Engineer: The surface our antibody Fv covers is a helical face and a neighbouring loop on the putative prophage LambdaBa04 DNA packaging protein.

The target sequence: MIESIRNALRIKNIVFDEEITDLIEACKLDLSISGVKIIDDTDPLIKQAVKTYVKANFGLDNKDGEKYMESYEAIKRHLALCGDYNVEPIEVIVLPEEGV

The starting design: VH: EVQLVQSGAEVKKPGSSVKVSCKASGGSFHAMILSWVRQAPGQGLEWMGVIIPLDGYTNYAQKFQGRVTITADESTSTAYMELSSLRSEDTAVYYCARLGYGSGKIYFDYWGQGTLVTVSS VL: NFMLTQPHSVSESPGKTVTISCTRSSGRIDSSAVQWYQQRPGSAPTTVIYENNKRPSGVPDRFSGSIDSSSNSASLTISGLKTEDEADYYCQSPAGSLLGTVFGGGTKLTVL

Analyst: Every structure and binding outcome here is a prediction, with no affinity measurement behind it. Numbering runs sequentially along each chain. Binder residues carry VH or VL, and all others are the target's.

Engineer: Say we put glutamate in place of VH Asp55, which bonds to Gln48 and Lys51, and phenylalanine in place of VH Tyr57, which rests against Gln48. Gain, loss, or no real change in predicted binding?

Analyst: A gain, and both carry forward. VH Glu55 forms salt bridges with Lys51 and Lys55 and hydrogen-bonds to Tyr68, while VH Phe57 covers Pro44, Leu45 and Gln48. The acid's longer reach and the broader nonpolar contact may both help.

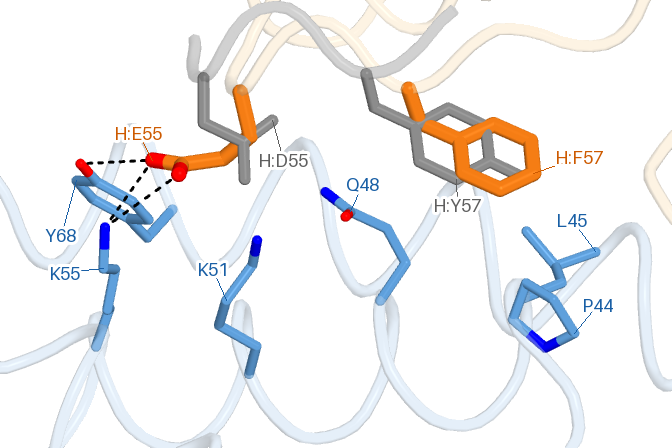
Glutamate in place of VH Asp55 and phenylalanine in place of VH Tyr57, old side chains gray and new orange, with target residues including Pro44, Lys51 and Lys55 blue. The close-ups each come from a single predicted structure, whose polar contacts are dashed; a bond that most other predictions lack is treated as absent in the text.

Engineer: Take lysine in place of VH Ile33, which contacts Ala74, and aspartate in place of VL Gly96, which grazes Cys82 and Asp84. Is this a stronger or weaker binder than the best design so far?

Analyst: Much weaker, by prediction, so both are dropped. No reliable bound arrangement emerges. A charge facing nonpolar Ala74 or an acid beside Asp84 could be responsible.

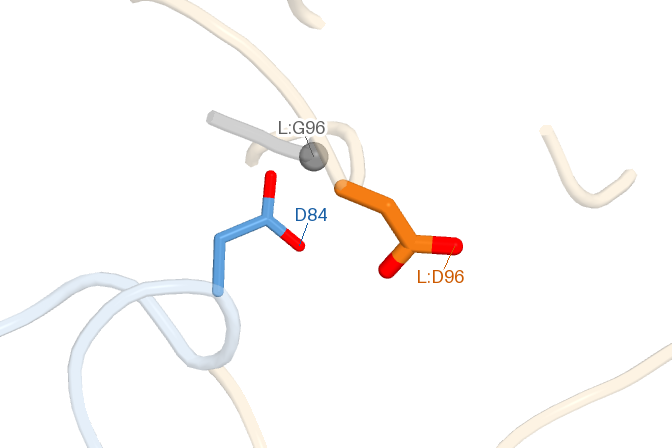
Aspartate in place of VL Gly96, with target Asp84.

Engineer: VH Ile52 touches Ile75, and VL Leu98 meets Pro44 and Leu45 while its backbone bonds to Tyr85. Classify threonine in place of the first and phenylalanine in place of the second: enhancing, neutral, or detrimental?

Analyst: Strongly detrimental to predicted affinity, and neither stays. The complex is too uncertain to read, though threonine may sacrifice hydrophobic contact, or the ring may crowd the interface.

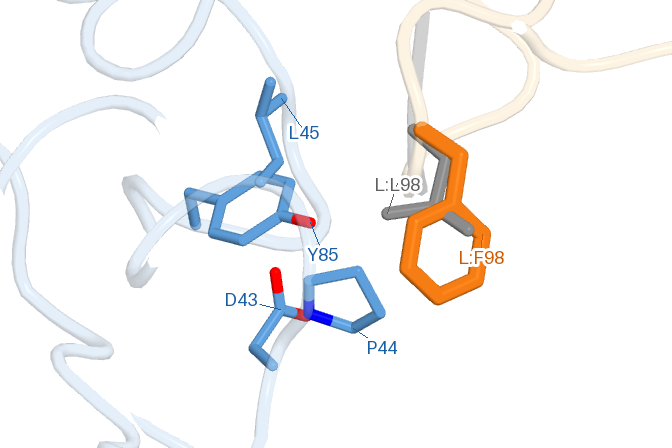
Phenylalanine in place of VL Leu98, with target Pro44, Leu45 and Tyr85.

Engineer: Weaker or stronger: the binder with glycine in place of that same VL Leu98, and leucine in place of VH Ile106, which now leans on Leu81?

Analyst: Predicted stronger, and both are kept. VH Leu106 reaches His78 as well as Leu81. VL Gly98 gives up the side-chain contacts but retains the Tyr85 bond, suggesting that bulk is unnecessary there.

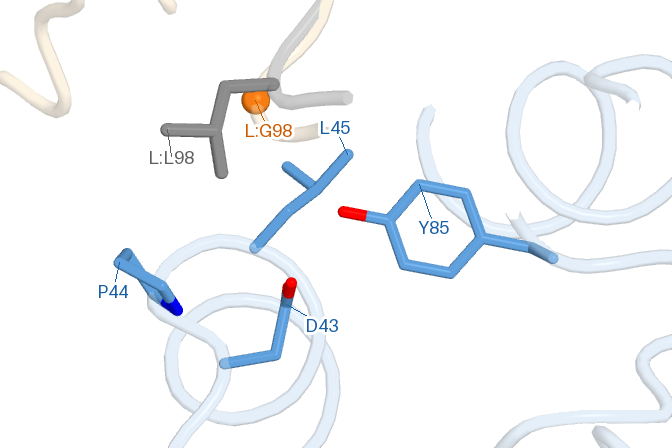
Glycine in place of VL Leu98, with target Pro44, Leu45 and Tyr85.

Engineer: Suppose we put alanine in place of VH Gly102, which has no stable contact, and aspartate in place of VH Leu106, against His78 and Leu81. Gain, loss, or no real change?

Analyst: No real change is predicted, so neither is adopted. VH Asp106 keeps both neighbours and hydrogen-bonds to His78, so the site apparently tolerates charge. VH Ala102 finds no lasting partner.

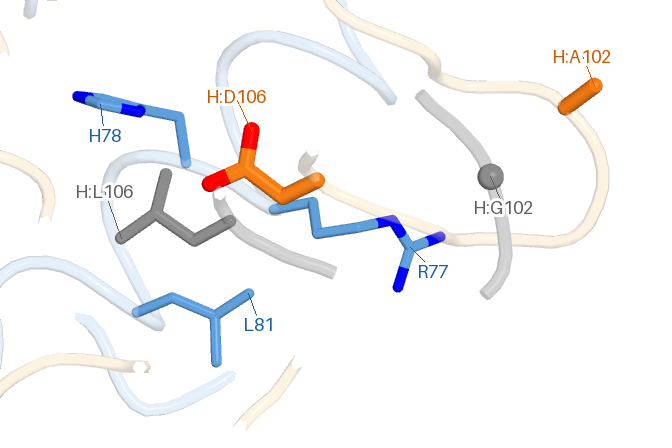
Aspartate in place of VH Leu106 and alanine in place of VH Gly102, with target Arg77, His78 and Leu81.

Engineer: Consider tyrosine in place of that VH Leu106, and tyrosine in place of VL Ser31, which brushes Gly83 and Asn86. Is this variant stronger or weaker?

Analyst: Neither: it is modelled about on par, and we leave it. VH Tyr106 hydrogen-bonds to His78, and VL Tyr31 lies along Asn86 through Pro89. The added contacts bring no evident benefit.

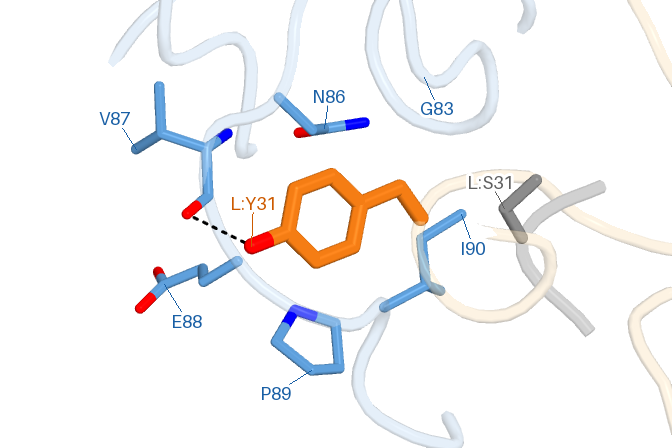
Tyrosine in place of VL Ser31, with target Gly83 and Asn86 through Ile90.

Engineer: VH Phe57 covers Pro44, Leu45 and Gln48, and VH Leu106 still meets His78 and Leu81. Is serine in place of the first, with valine in place of the second, enhancing, neutral, or detrimental?

Analyst: Severely detrimental to computed affinity, so both go. VH Ser57 only hydrogen-bonds to Gln48, and VH Val106 trades His78 for Arg77. Uncovering Pro44 and Leu45 is a likely cost, though this round doesn't isolate it.

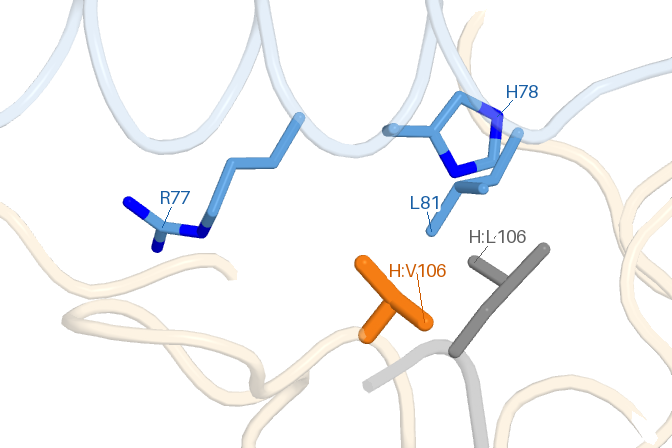
Valine in place of VH Leu106, with target Arg77, His78 and Leu81.

Engineer: Weaker or stronger: tyrosine in place of VH Glu55, which pairs with Lys51 and Lys55, plus arginine in place of VL Gly96, whose backbone bonds to Asp84?

Analyst: Predicted far weaker, and neither is kept. VH Tyr55 touches both lysines but cannot balance their charge. VL Arg96 gains a salt bridge to Asp84, apparently too little to compensate.

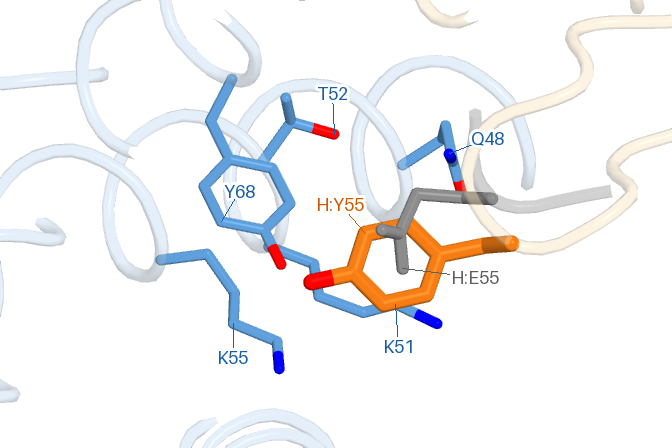
Tyrosine in place of VH Glu55, with target Gln48, Lys51 and Lys55.

Engineer: Say we use arginine in place of VH Gly100, which has no regular target partner, and serine in place of VL Gly96, bonded to Asp84. Gain, loss, or no real change?

Analyst: A predicted loss, so the glycines stay. VH Arg100 finds no partner either. VL Ser96 only skims the target loop, and losing the Asp84 bond may contribute.

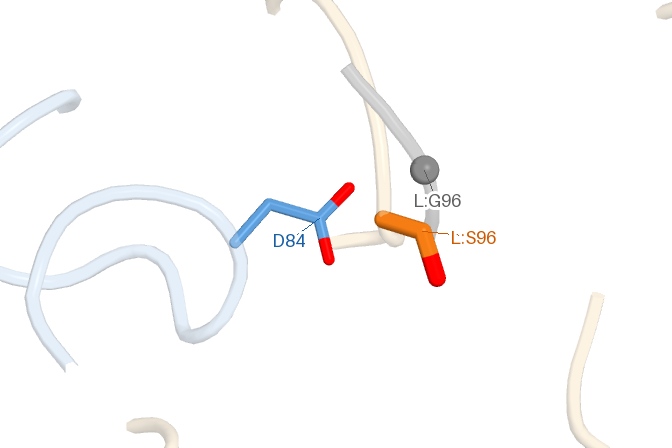
Serine in place of VL Gly96, with target Asp84.

Engineer: Now serine in place of VH Phe108, which lacks a lasting target contact, and alanine in place of VL Ser31, lightly touching Gly83 and Asn86. Stronger or weaker than the best design so far?

Analyst: Stronger in the prediction, and both carry forward. VL Ala31 makes a backbone hydrogen bond to Asn86, while VH Ser108 stays unengaged. Contacts elsewhere come and go, including the loss of His78 by VH Leu106, so the loops may be settling differently.

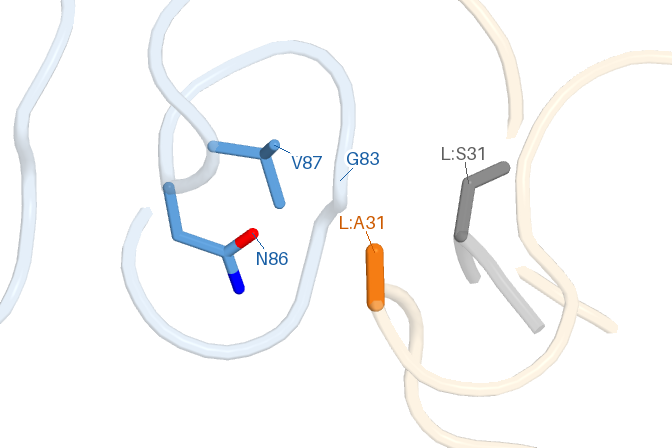
Alanine in place of VL Ser31, with target Gly83, Asn86 and Val87.

Engineer: Classify leucine in place of VH Ile52, aspartate in place of VH Leu106, and leucine in place of VL Val34. Only VH Ile52 now has a consistent contact, with Ile75. Enhancing, neutral, or detrimental?

Analyst: Enhancing for predicted affinity, and all three are kept. VH Leu52 still meets Ile75, and the other two hold no firm contact. VH Glu55 regains its packing against Lys55, but the contacts don't clearly explain the gain.

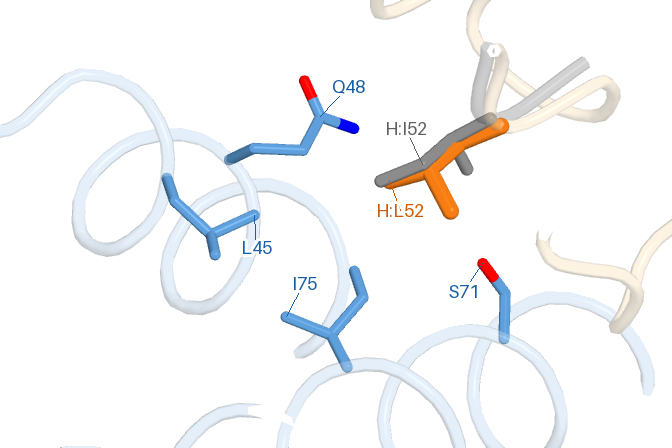
Leucine in place of VH Ile52, with target Leu45, Ser71 and Ile75.

Engineer: Weaker or stronger: lysine in place of VH Glu55, the partner of Lys51 and Lys55, with aspartate in place of the unengaged VH Gly100?

Analyst: Weaker as modelled, so both are dropped. The salt bridges vanish and VH Lys55 sits near the target's Lys55, which probably repels it. VH Asp100 makes no persistent contact.

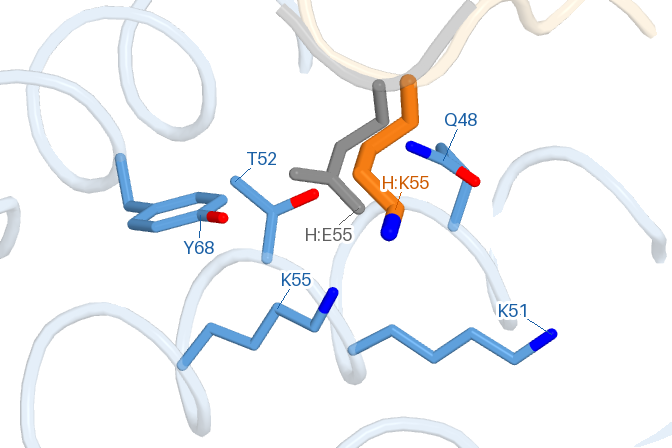
Lysine in place of VH Glu55, with target Lys51, Lys55 and Tyr68.

Engineer: Suppose we put phenylalanine in place of VH Leu54, against Lys67 and Tyr68, and valine in place of VL Gly96, bonded to Asp84. Gain, loss, or no real change?

Analyst: A computed loss, and neither stays. VH Phe54 keeps the same neighbours, but VL Val96 touches Asp84 without the backbone bond. The bridge to Lys51 and the bond to Asn86 also disappear, suggesting that added bulk disturbs the fit.

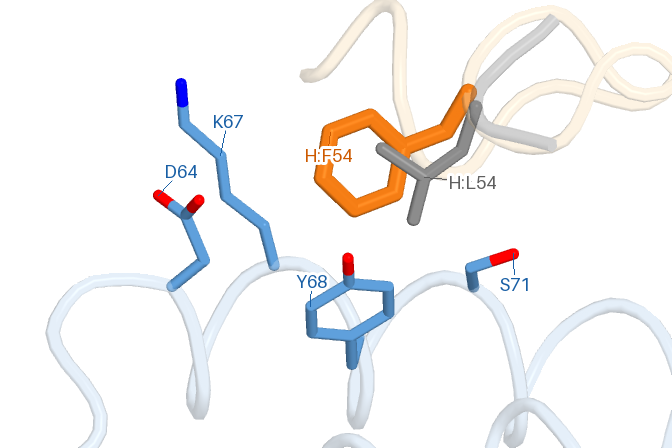
Phenylalanine in place of VH Leu54, with target Lys67 and Tyr68.

Engineer: Take aspartate in place of VH Glu55, which spans both lysines and Tyr68, and threonine in place of VL Leu99, which contacts Leu45 and His78. Is that variant stronger or weaker?

Analyst: Expected to be weaker, so it is set aside. VH Asp55 bonds to Gln48 and Lys55 but misses Lys51 and Tyr68, while VL Thr99 loses His78. Both side chains may be too short.

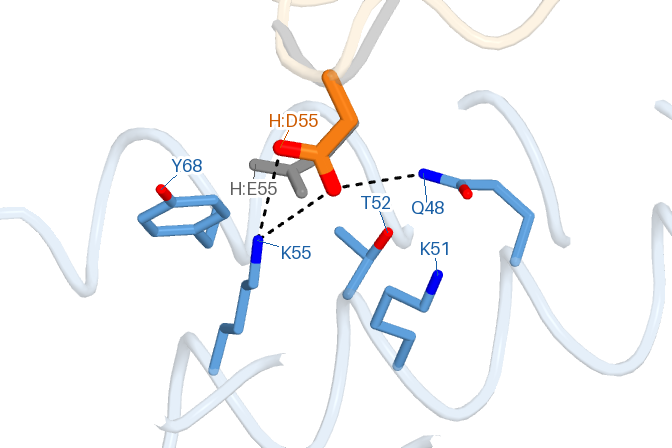
Aspartate in place of VH Glu55, with target Gln48, Lys51 and Lys55.

Engineer: Classify proline in place of VH Gly102, which grazes Arg77, and proline in place of VL Gly98, whose backbone bonds to Tyr85: enhancing, neutral, or detrimental?

Analyst: Neutral for predicted affinity, so the glycines remain. VH Pro102 rests on Arg77 and VL Pro98 on Pro44, perhaps offsetting the lost Tyr85 bond and Lys51 bridge.

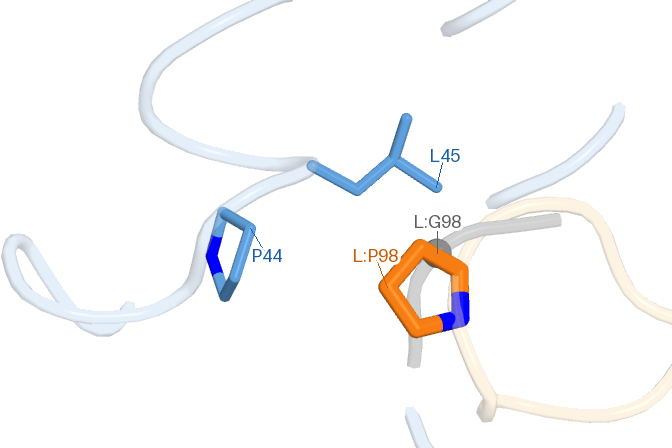
Proline in place of VL Gly98, with target Pro44 and Leu45.

Engineer: Weaker or stronger: histidine in place of VH Ala31, which touches Glu70, with aspartate in place of VH Gly102, at the edge of Arg77?

Analyst: Predicted weaker, and neither is adopted. VH His31 still touches Glu70, and VH Asp102 forms no stable pair with Arg77. The contacts offer no clear reason.

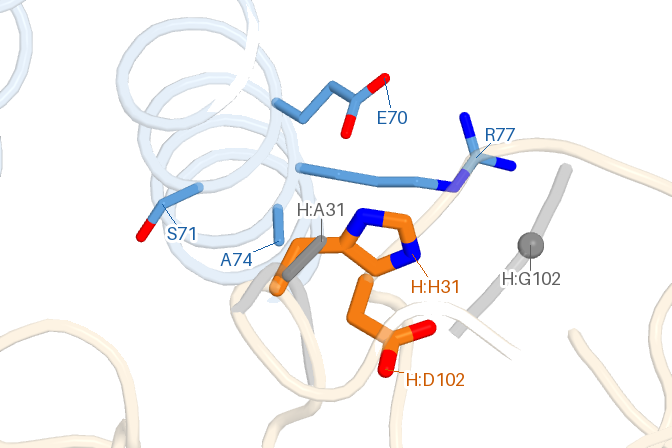
Histidine in place of VH Ala31 and aspartate in place of VH Gly102, with target Glu70 and Arg77.

Engineer: Say we put leucine in place of VH Ile33, against Ala74, and histidine in place of VL Gly96, bonded to Asp84. Gain, loss, or no real change?

Analyst: A large predicted loss, so both go. VH Leu33 only brushes Ala74 and His78. VL His96 adds a hydrogen bond to Asp84, but VL Ala31 loses its bond to Asn86. Looser packing or a displaced loop could explain it.

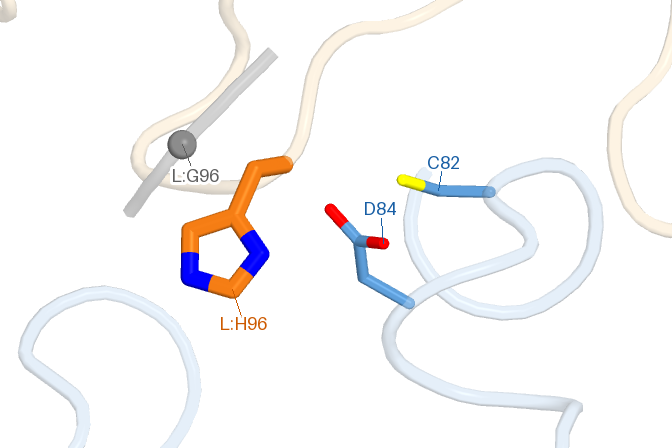
Histidine in place of VL Gly96, with target Cys82 and Asp84.

Engineer: Which design is best overall?

Analyst: The one from round eleven, predicted to bind far better than the start, with a confidently modelled interface. It carries VH Leu52, Glu55, Phe57, Asp106 and Ser108, and VL Ala31, Leu34 and Gly98.

Its sequence: VH: EVQLVQSGAEVKKPGSSVKVSCKASGGSFHAMILSWVRQAPGQGLEWMGVILPLEGFTNYAQKFQGRVTITADESTSTAYMELSSLRSEDTAVYYCARLGYGSGKDYSDYWGQGTLVTVSS VL: NFMLTQPHSVSESPGKTVTISCTRSSGRIDASALQWYQQRPGSAPTTVIYENNKRPSGVPDRFSGSIDSSSNSASLTISGLKTEDEADYYCQSPAGSGLGTVFGGGTKLTVL

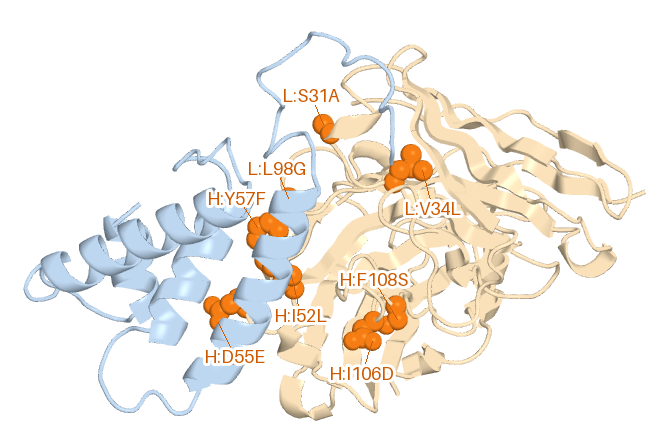
The whole final complex, target pale blue and binder pale orange, with side chains that differ from the start as orange spheres.

Engineer: What does this target want from a binder?

Analyst: The mutations always come in groups, so individual preferences are inferences. The predictions favor an acid at VH 55 long enough to reach both Lys51 and Lys55, and a nonpolar ring at VH 57 over Pro44 and Leu45. Aliphatic side chains cover the helices: VH Ile33 on Ala74, VH Leu52 on Ile75, VH Leu54 on Lys67 and Tyr68, and VL Leu99 on Leu45 and His78. Along the target loop, the small VL Gly96, Gly98 and Ala31 offer backbone bonds to Asp84, Tyr85 and Asn86. VH 106 accepts varied chemistry.

Every variant replacing VL Gly96, VH Glu55 or VH Ile33 fares worse, so the predictions favor leaving those alone. They also favor avoiding small polar side chains at VH 52, VH 57 and VL 99, where the target presents nonpolar surface.